The target was an archaeal MIP18 family-like domain-containing protein: MSLDKKDVMRVLENVYDPEYPASIVEMGMVDEDSVEVGDGEVKVQFKPTTPFCPMGGLIGVLIRYALEKALNVKAEVRVKPGTHLNEAMVNTMINDEAQYKRVLGQLSDMGMLERCVKVK

The starting design was a 66-residue minibinder: PRWRRWLMFARIMGNTNNQSDEFRDELEDFLDRWMDRFERVDEDDEEELMEEFSRAFDRFLEENEQ

Folding the sequences together gives this model.
Amino acid sequence: MSLDKKDVMRVLENVYDPEYPASIVEMGMVDEDSVEVGDGEVKVQFKPTTPFCPMGGLIGVLIRYALEKALNVKAEVRVKPGTHLNEAMVNTMINDEAQYKRVLGQLSDMGMLERCVKVK
Amino acid sequence: PRWRRWLMFARIMGNTNNQSDEFRDELEDFLDRWMDRFERVDEDDEEELMEEFSRAFDRFLEENEQ
Repeated sequence: MSLDKKDVMRVLENVYDPEYPASIVEMGMVDEDSVEVGDGEVKVQFKPTTPFCPMGGLIGVLIRYALEKALNVKAEVRVKPGTHLNEAMVNTMINDEAQYKRVLGQLSDMGMLERCVKVK
Repeated sequence: PRWRRWLMFARIMGNTNNQSDEFRDELEDFLDRWMDRFERVDEDDEEELMEEFSRAFDRFLEENEQ
């Protein structure tokens, strides 16, 4: 299995902000310097558009969903340190399995996954 | 409307991290007060009100964190 950062960035180019018709890459929320690739694992840091936006954690869930679906890897997604007032809570929501699945279920029920994640 | 989506996202974020009944009641009271304001806001002032909400929500989370 041979993944590199460009494979990750291609997936992220197909993750869209819920409020704007632009990918999170186009909006500057992630870049290659924010990505680490290992054996069957990907780590991504993202910067929310503002430090107080309630959607900050939801963006992280969208990123994790997209990566794990498209690349069949374990994805660890975190807010870039110092860029969100509720950094610890957001990182737990994304990476704690019970919380992640609860949030993912709610986003799925809202049709948000289909609208914001354009991966096969 | 966009502000309805933000209130829904805030509810998801708040309830995911803290599942106590007391916090849930406080969160719902907080969101109800802001919903009342958003329902009365003119379109021209909506974006400014959303910025106020975002800052107030972050303070609410900080004040109710442990």

The site included the target's loop residues Asp17, Pro18 and Glu19, a mostly nonpolar stretch from Phe52 to Leu58, the loop residues His84 and Asn86, and a helical surface bearing Met89, Met93, Arg102 and Val103. All structures and binding effects described here were computed, not measured. Each variant was made from the best binder so far, called the incumbent.

The first variant made the changes Thr16→Val and Asn17→Met in binder helix 1 and Asp58→Phe in helix 3. The old residues had no assignable contacts, since the starting design could not be placed reliably. Due to these changes, the predicted interaction was reinforced, and the variant became the incumbent. Val16 lay against target Gln99, Arg102 and Val103, Met17 against target Met89, and Phe58 against target Pro54, His84, Asn86 and Met89. Nonpolar side chains probably suited this surface better, though no single change could be credited.

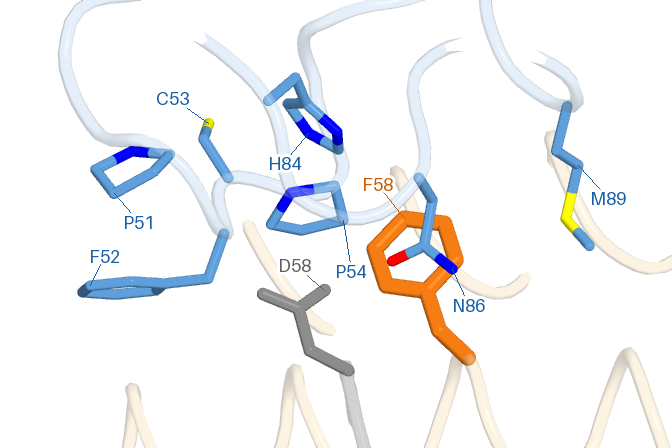
Asp58→Phe near target Pro54, His84 and Met89, with the old side chain gray, the new one orange and target residues blue. Only one of the repeated predictions is pictured each time, with dashes for its possible hydrogen bonds; only those that persist from model to model count as bonds in the text.

Next came Trp6→Gln, Ile12→Asn and Arg55→Trp. Trp6 had hydrogen-bonded to target Glu19 and covered target Phe52, Cys53 and Pro54; Ile12 had touched target Gln106 and Met110, and Arg55 had grazed target Leu85. When these changes were modeled, the complex was destabilized, and they were dropped. No dependable binding mode remained, perhaps because two nonpolar contact residues had become polar.

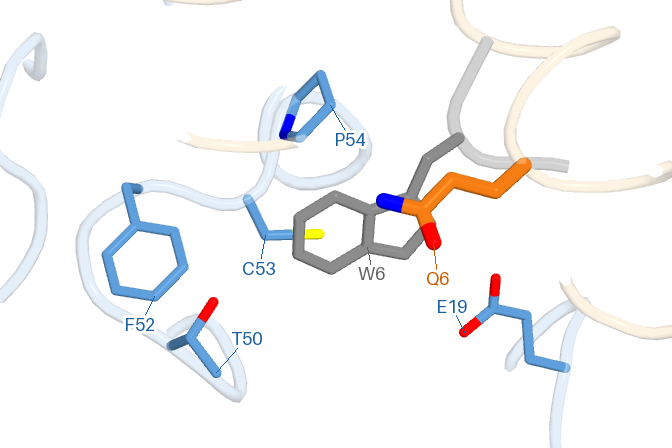
Trp6→Gln near target Glu19, Phe52 and Pro54.

Ile12→Ser was then combined with Glu51→Val and Ser54→Phe. Glu51 and Ser54 had both rested on target Phe52, the serine also hydrogen-bonding to its backbone. This binder was predicted to underperform the incumbent. Its placement was uncertain, so contacts could not explain the loss.

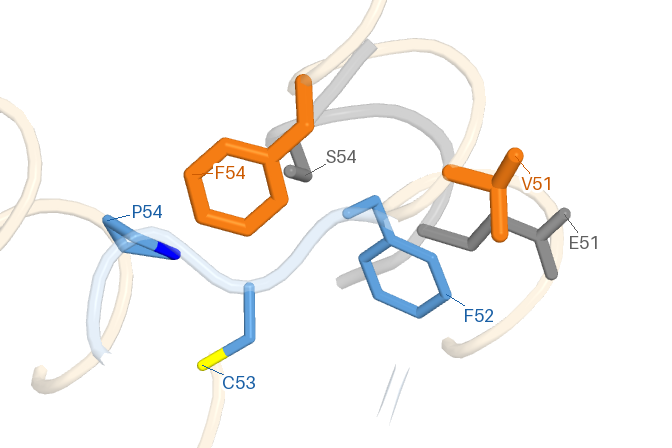
Ser54→Phe and Glu51→Val near target Phe52, Cys53 and Pro54.

Val41→Ala shortened a binder loop residue that had no lasting contact with the target. The predicted interface was about as good as the incumbent's, and valine stayed. Alanine likewise found no partner.

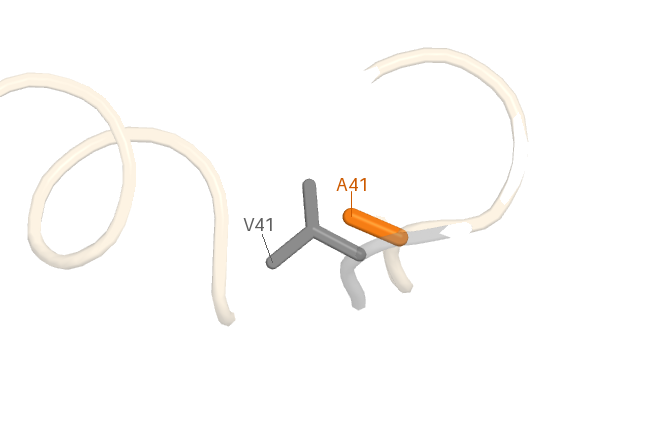
Val41→Ala, with no target residue close enough to draw.

Arg5→Leu and Phe9→Trp both fell in helix 1. Arg5 had brushed target Pro18 and Glu19, while Phe9 had met target Pro18, Met55, Leu58 and Met112. With these changes in the binder, predicted affinity rose, and both were kept. Leu5 packed against target Pro18, Glu19 and Met55. Trp9 hydrogen-bonded to the backbone of target Pro54 and contacted target Met55, Gly57, Leu58, Met93 and Val103. Its larger ring, with an NH donor that phenylalanine lacks, plausibly contributed alongside the leucine's packing.

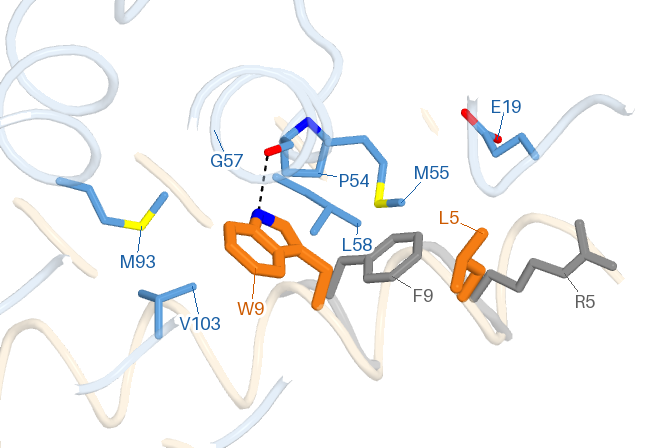
Phe9→Trp and Arg5→Leu near target Glu19, Pro54, Met55 and Leu58.

The next variant carried Ile12→Leu, Gln19→His and Glu47→Asn. Ile12 had touched target Gln106, Gln19 had touched target Arg102, and Glu47 had no steady partner. Under these changes, predicted binding was worse, and the incumbent stood. Leu12 additionally reached target Val103 and His19 hydrogen-bonded to target Arg102, so the contacts did not account for the decline.

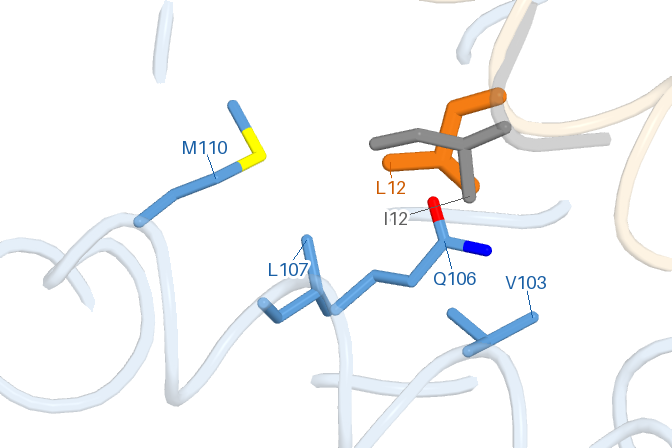
Ile12→Leu near target Val103, Gln106 and Met110.

Glu62→Asp shortened a side chain that had skimmed target Asn86 and Met89. The modeled interaction was essentially undisturbed, and the change was not adopted. Asp62 made no steady contact, suggesting that those glancing touches mattered little.

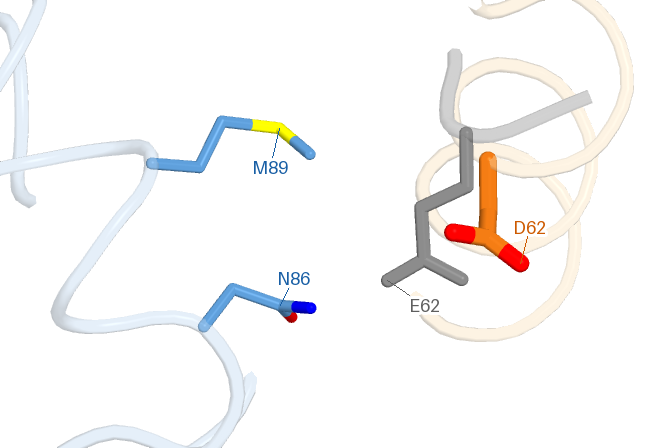
Glu62→Asp near target Asn86 and Met89.

Leu5→His and Leu61→His replaced one leucine lying on target Pro18, Glu19 and Met55 and another on target Met89. When the pair was modeled, the complex was destabilized, so both leucines stayed. His61 still met target Met89, but His5 only grazed target Glu19, and binder Trp9 lost its hydrogen bond. The more polar histidine probably packed less well.

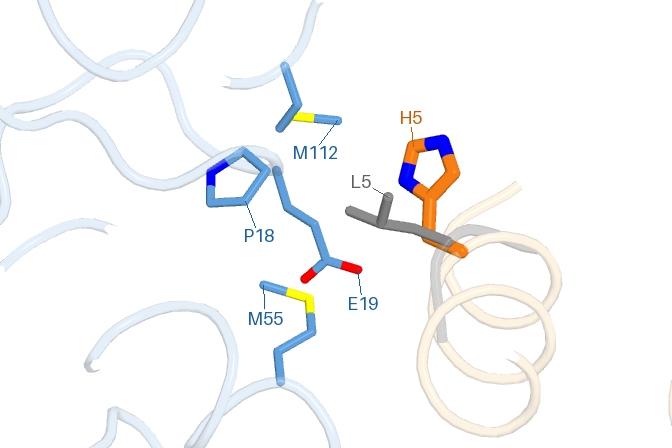
Leu5→His near target Pro18, Glu19 and Met55.

Asp45→Glu, Glu51→Arg and Phe60→Leu all lay in helix 3. Of the old residues, only Glu51 had touched the target, at Phe52. This binder was predicted to outbind the incumbent and replaced it. Arg51 kept that contact, the other two made none, and Val16 lost a backbone hydrogen bond to target Arg102. The contacts left the gain unexplained.

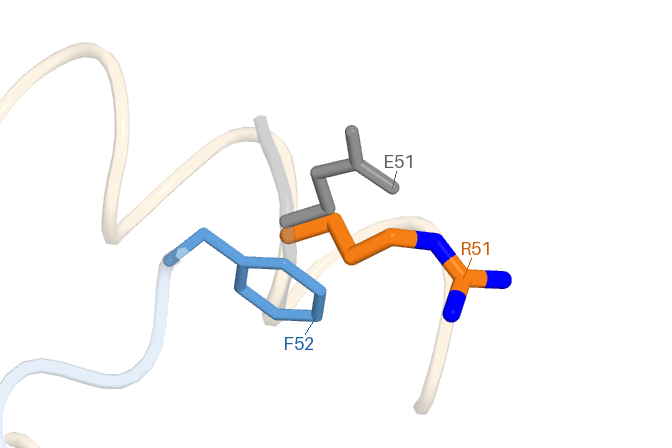
Glu51→Arg beside target Phe52.

Trp9→Phe, Val16→Tyr and Leu61→Trp followed. Trp9 had bonded to target Pro54, Val16 had sat against target Gln99, Arg102 and Val103, and Leu61 against target Met89. The predicted interface was far worse than the incumbent's, and the variant was discarded. It could not be docked reliably; the missing indole NH and crowding by two larger side chains were possible causes.

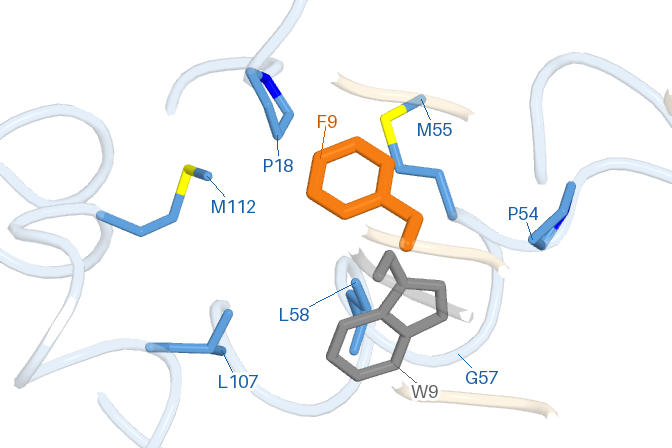
Trp9→Phe near target Pro54, Met55 and Leu58.

Val16→Leu came with Met17→Gly and Arg51→Met. Val16 had occupied its patch around target Arg102, Met17 had spanned target Met89 and Met93, and Arg51 had touched target Phe52. With these changes, predicted affinity fell sharply, and none was kept. Leu16 and Met51 preserved their predecessors' partners, but Gly17 lost both methionines, and binder Gln19 let go of target Arg102. Glycine, which has no side chain and favors helices poorly, was the likeliest cause.

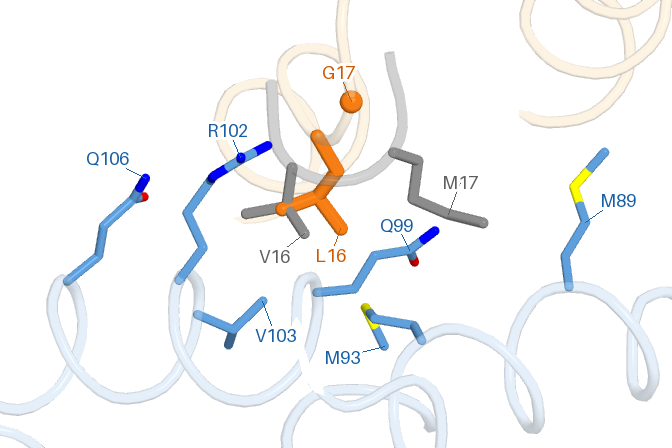
Val16→Leu and Met17→Gly near target Met89, Met93 and Arg102.

Arg2→Asn and Ser54→Val replaced an arginine salt-bridged to target Glu19 and the serine bonded to target Phe52. Under these changes, predicted binding was far worse, and the incumbent remained. Asn2 touched target Glu19 but could not pair with its charge. Val54 met target Phe52 and Pro54 without a hydrogen bond, while binder Phe57 lost contact with that proline. The lost salt bridge and added bulk at position 54 may both have hurt.

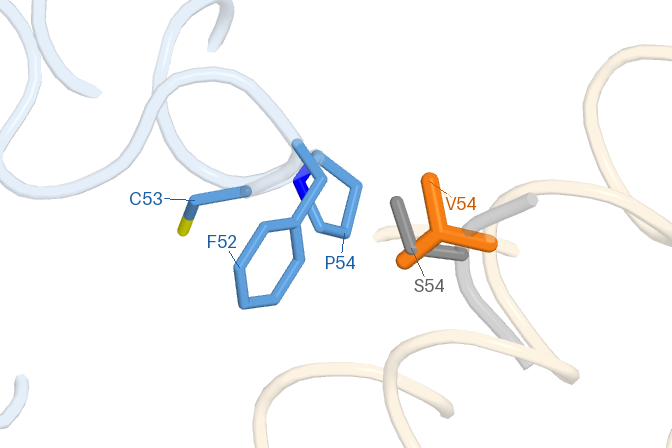
Ser54→Val near target Phe52, Cys53 and Pro54.

Leu61→Ala trimmed a side chain resting on target Met89. Due to this change, the predicted interaction was undermined, and leucine was retained. Alanine still reached the methionine, but binder Leu5 and Trp6 both lost target Met55. A smaller residue in helix 3 may thus have altered the seating of helix 1.

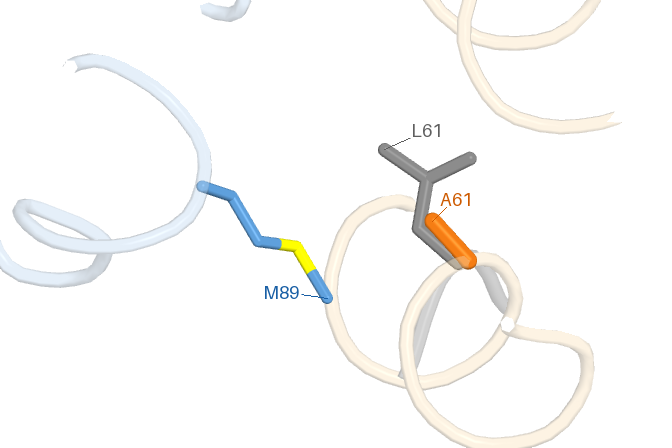
Leu61→Ala beside target Met89.

Trp6→Val replaced a ring that had hydrogen-bonded to target Glu19 and covered target Phe52 through Met55. When it was modeled, the complex was stabilized, giving a new incumbent. Val6 kept target Cys53, Pro54 and Met55, and binder Arg2 gained a salt bridge to target Asp17, although binder Ser54 lost its hydrogen bond. The compact valine apparently preserved the useful packing while letting the arginine engage the acidic loop more fully.

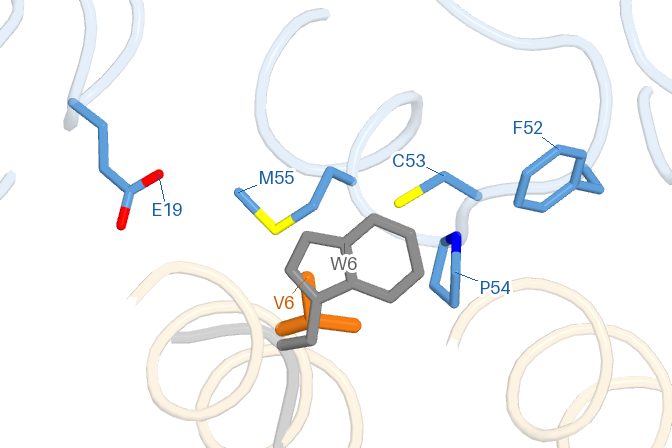
Trp6→Val near target Glu19, Cys53, Pro54 and Met55.

Arg33→Asp in helix 2 was joined by Glu48→Asp and Arg55→Ile in helix 3, all at positions without steady target contact. This binder was predicted to outbind the incumbent, and all three changes were carried forward. The new residues were equally detached from the target, so contacts offered no explanation.

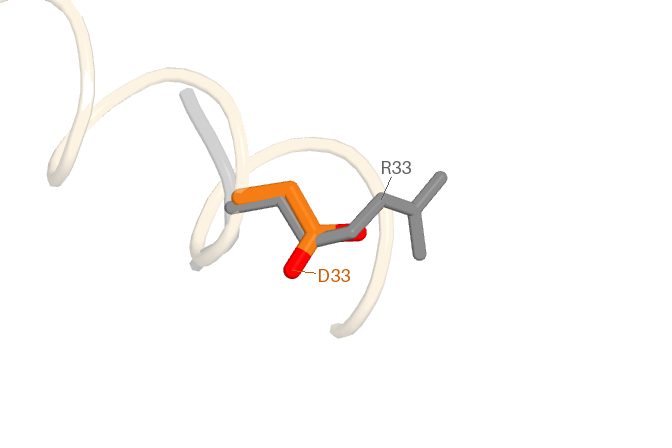
Arg33→Asp, with no target residue close enough to draw.

Another variant combined Arg2→Glu, Val6→Trp and Glu62→Met. Arg2 had paired with target Asp17 and Glu19, Val6 had lain on target Cys53 through Met55, and Glu62 had brushed target Met89. The predicted interface was far worse than the incumbent's, and the changes were rejected. Trp6 regained target Phe52 and Met62 settled on target Met89, but Glu2 put a negative charge beside target Glu19. Repulsion in place of salt bridges probably compounded the return to tryptophan.

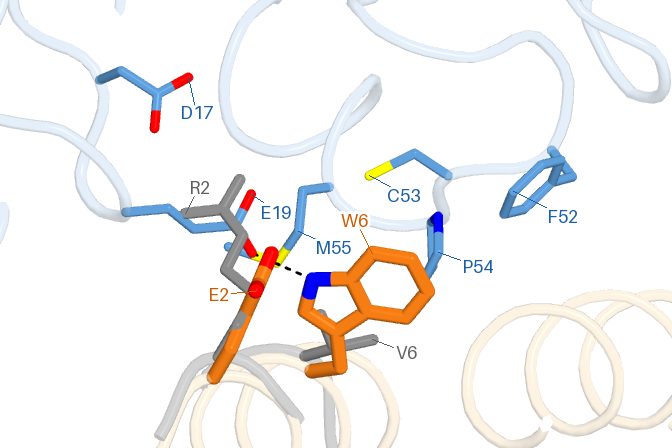
Val6→Trp and Arg2→Glu near target Asp17, Glu19 and Phe52.

Trp9→Val replaced the indole that had bonded to target Pro54 and extended to target Met93 and Val103. With valine in the binder, predicted affinity fell, and tryptophan stayed. Val9 touched only target Pro54, Met55 and Leu58, with no hydrogen bond. This position therefore seemed to benefit from the indole's reach, its donor, or both.

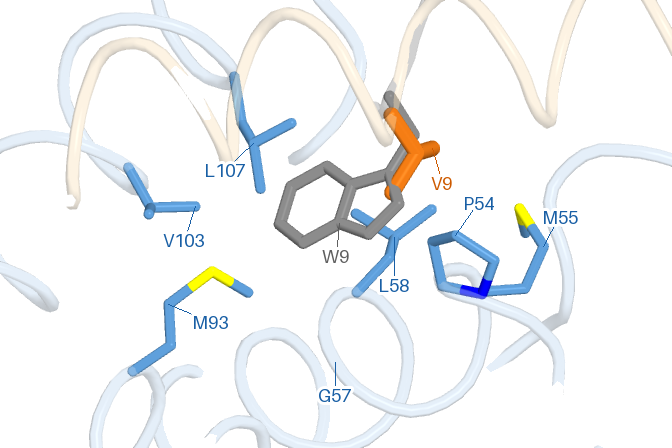
Trp9→Val near target Pro54, Leu58, Met93 and Val103.

The best design overall, predicted to bind far better than the start, carried Arg5→Leu, Trp6→Val, Phe9→Trp, Thr16→Val, Asn17→Met, Arg33→Asp, Asp45→Glu, Glu48→Asp, Glu51→Arg, Arg55→Ile, Asp58→Phe and Phe60→Leu. Its sequence was: PRWRLVLMWARIMGNVMNQSDEFRDELEDFLDDWMDRFERVDEDEEEDLMREFSIAFFRLLEENEQ

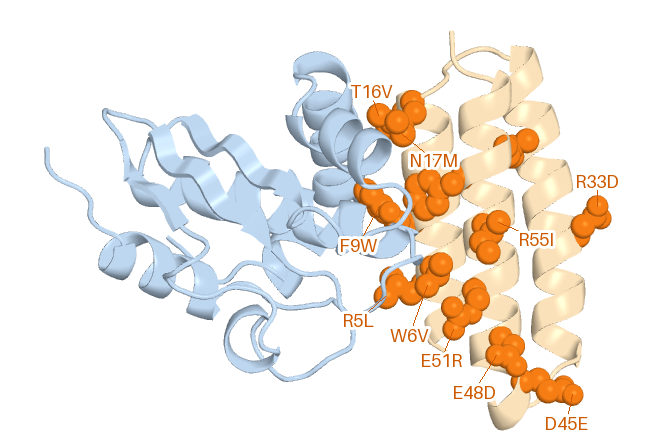
The final complex, with the target pale blue, the binder pale orange and side chains that differ from the start as orange spheres.

The predictions favored a mostly nonpolar face on binder helices 1 and 3, edged by polar contacts. On helix 1, this meant a positive Arg2 for target Asp17 and Glu19, aliphatic Leu5 and compact Val6 against target Met55, and a large Trp9 bonded to the backbone of target Pro54. Further along, they favored Val16 and Gln19 by target Arg102, and Met17 across target Met89 and Met93. On helix 3, they favored a small Ser54 by target Phe52, aromatic Phe58 between target Pro54 and Met89, and Leu61 on that methionine.

Single changes argued against shrinking binder positions 9 or 61 and against tryptophan at 6. Combined changes argued, less directly, against losing the positive charge at 2, polar residues at 5, 6 or 12, glycine at 17, and bulkier side chains at 16, 54 or 61.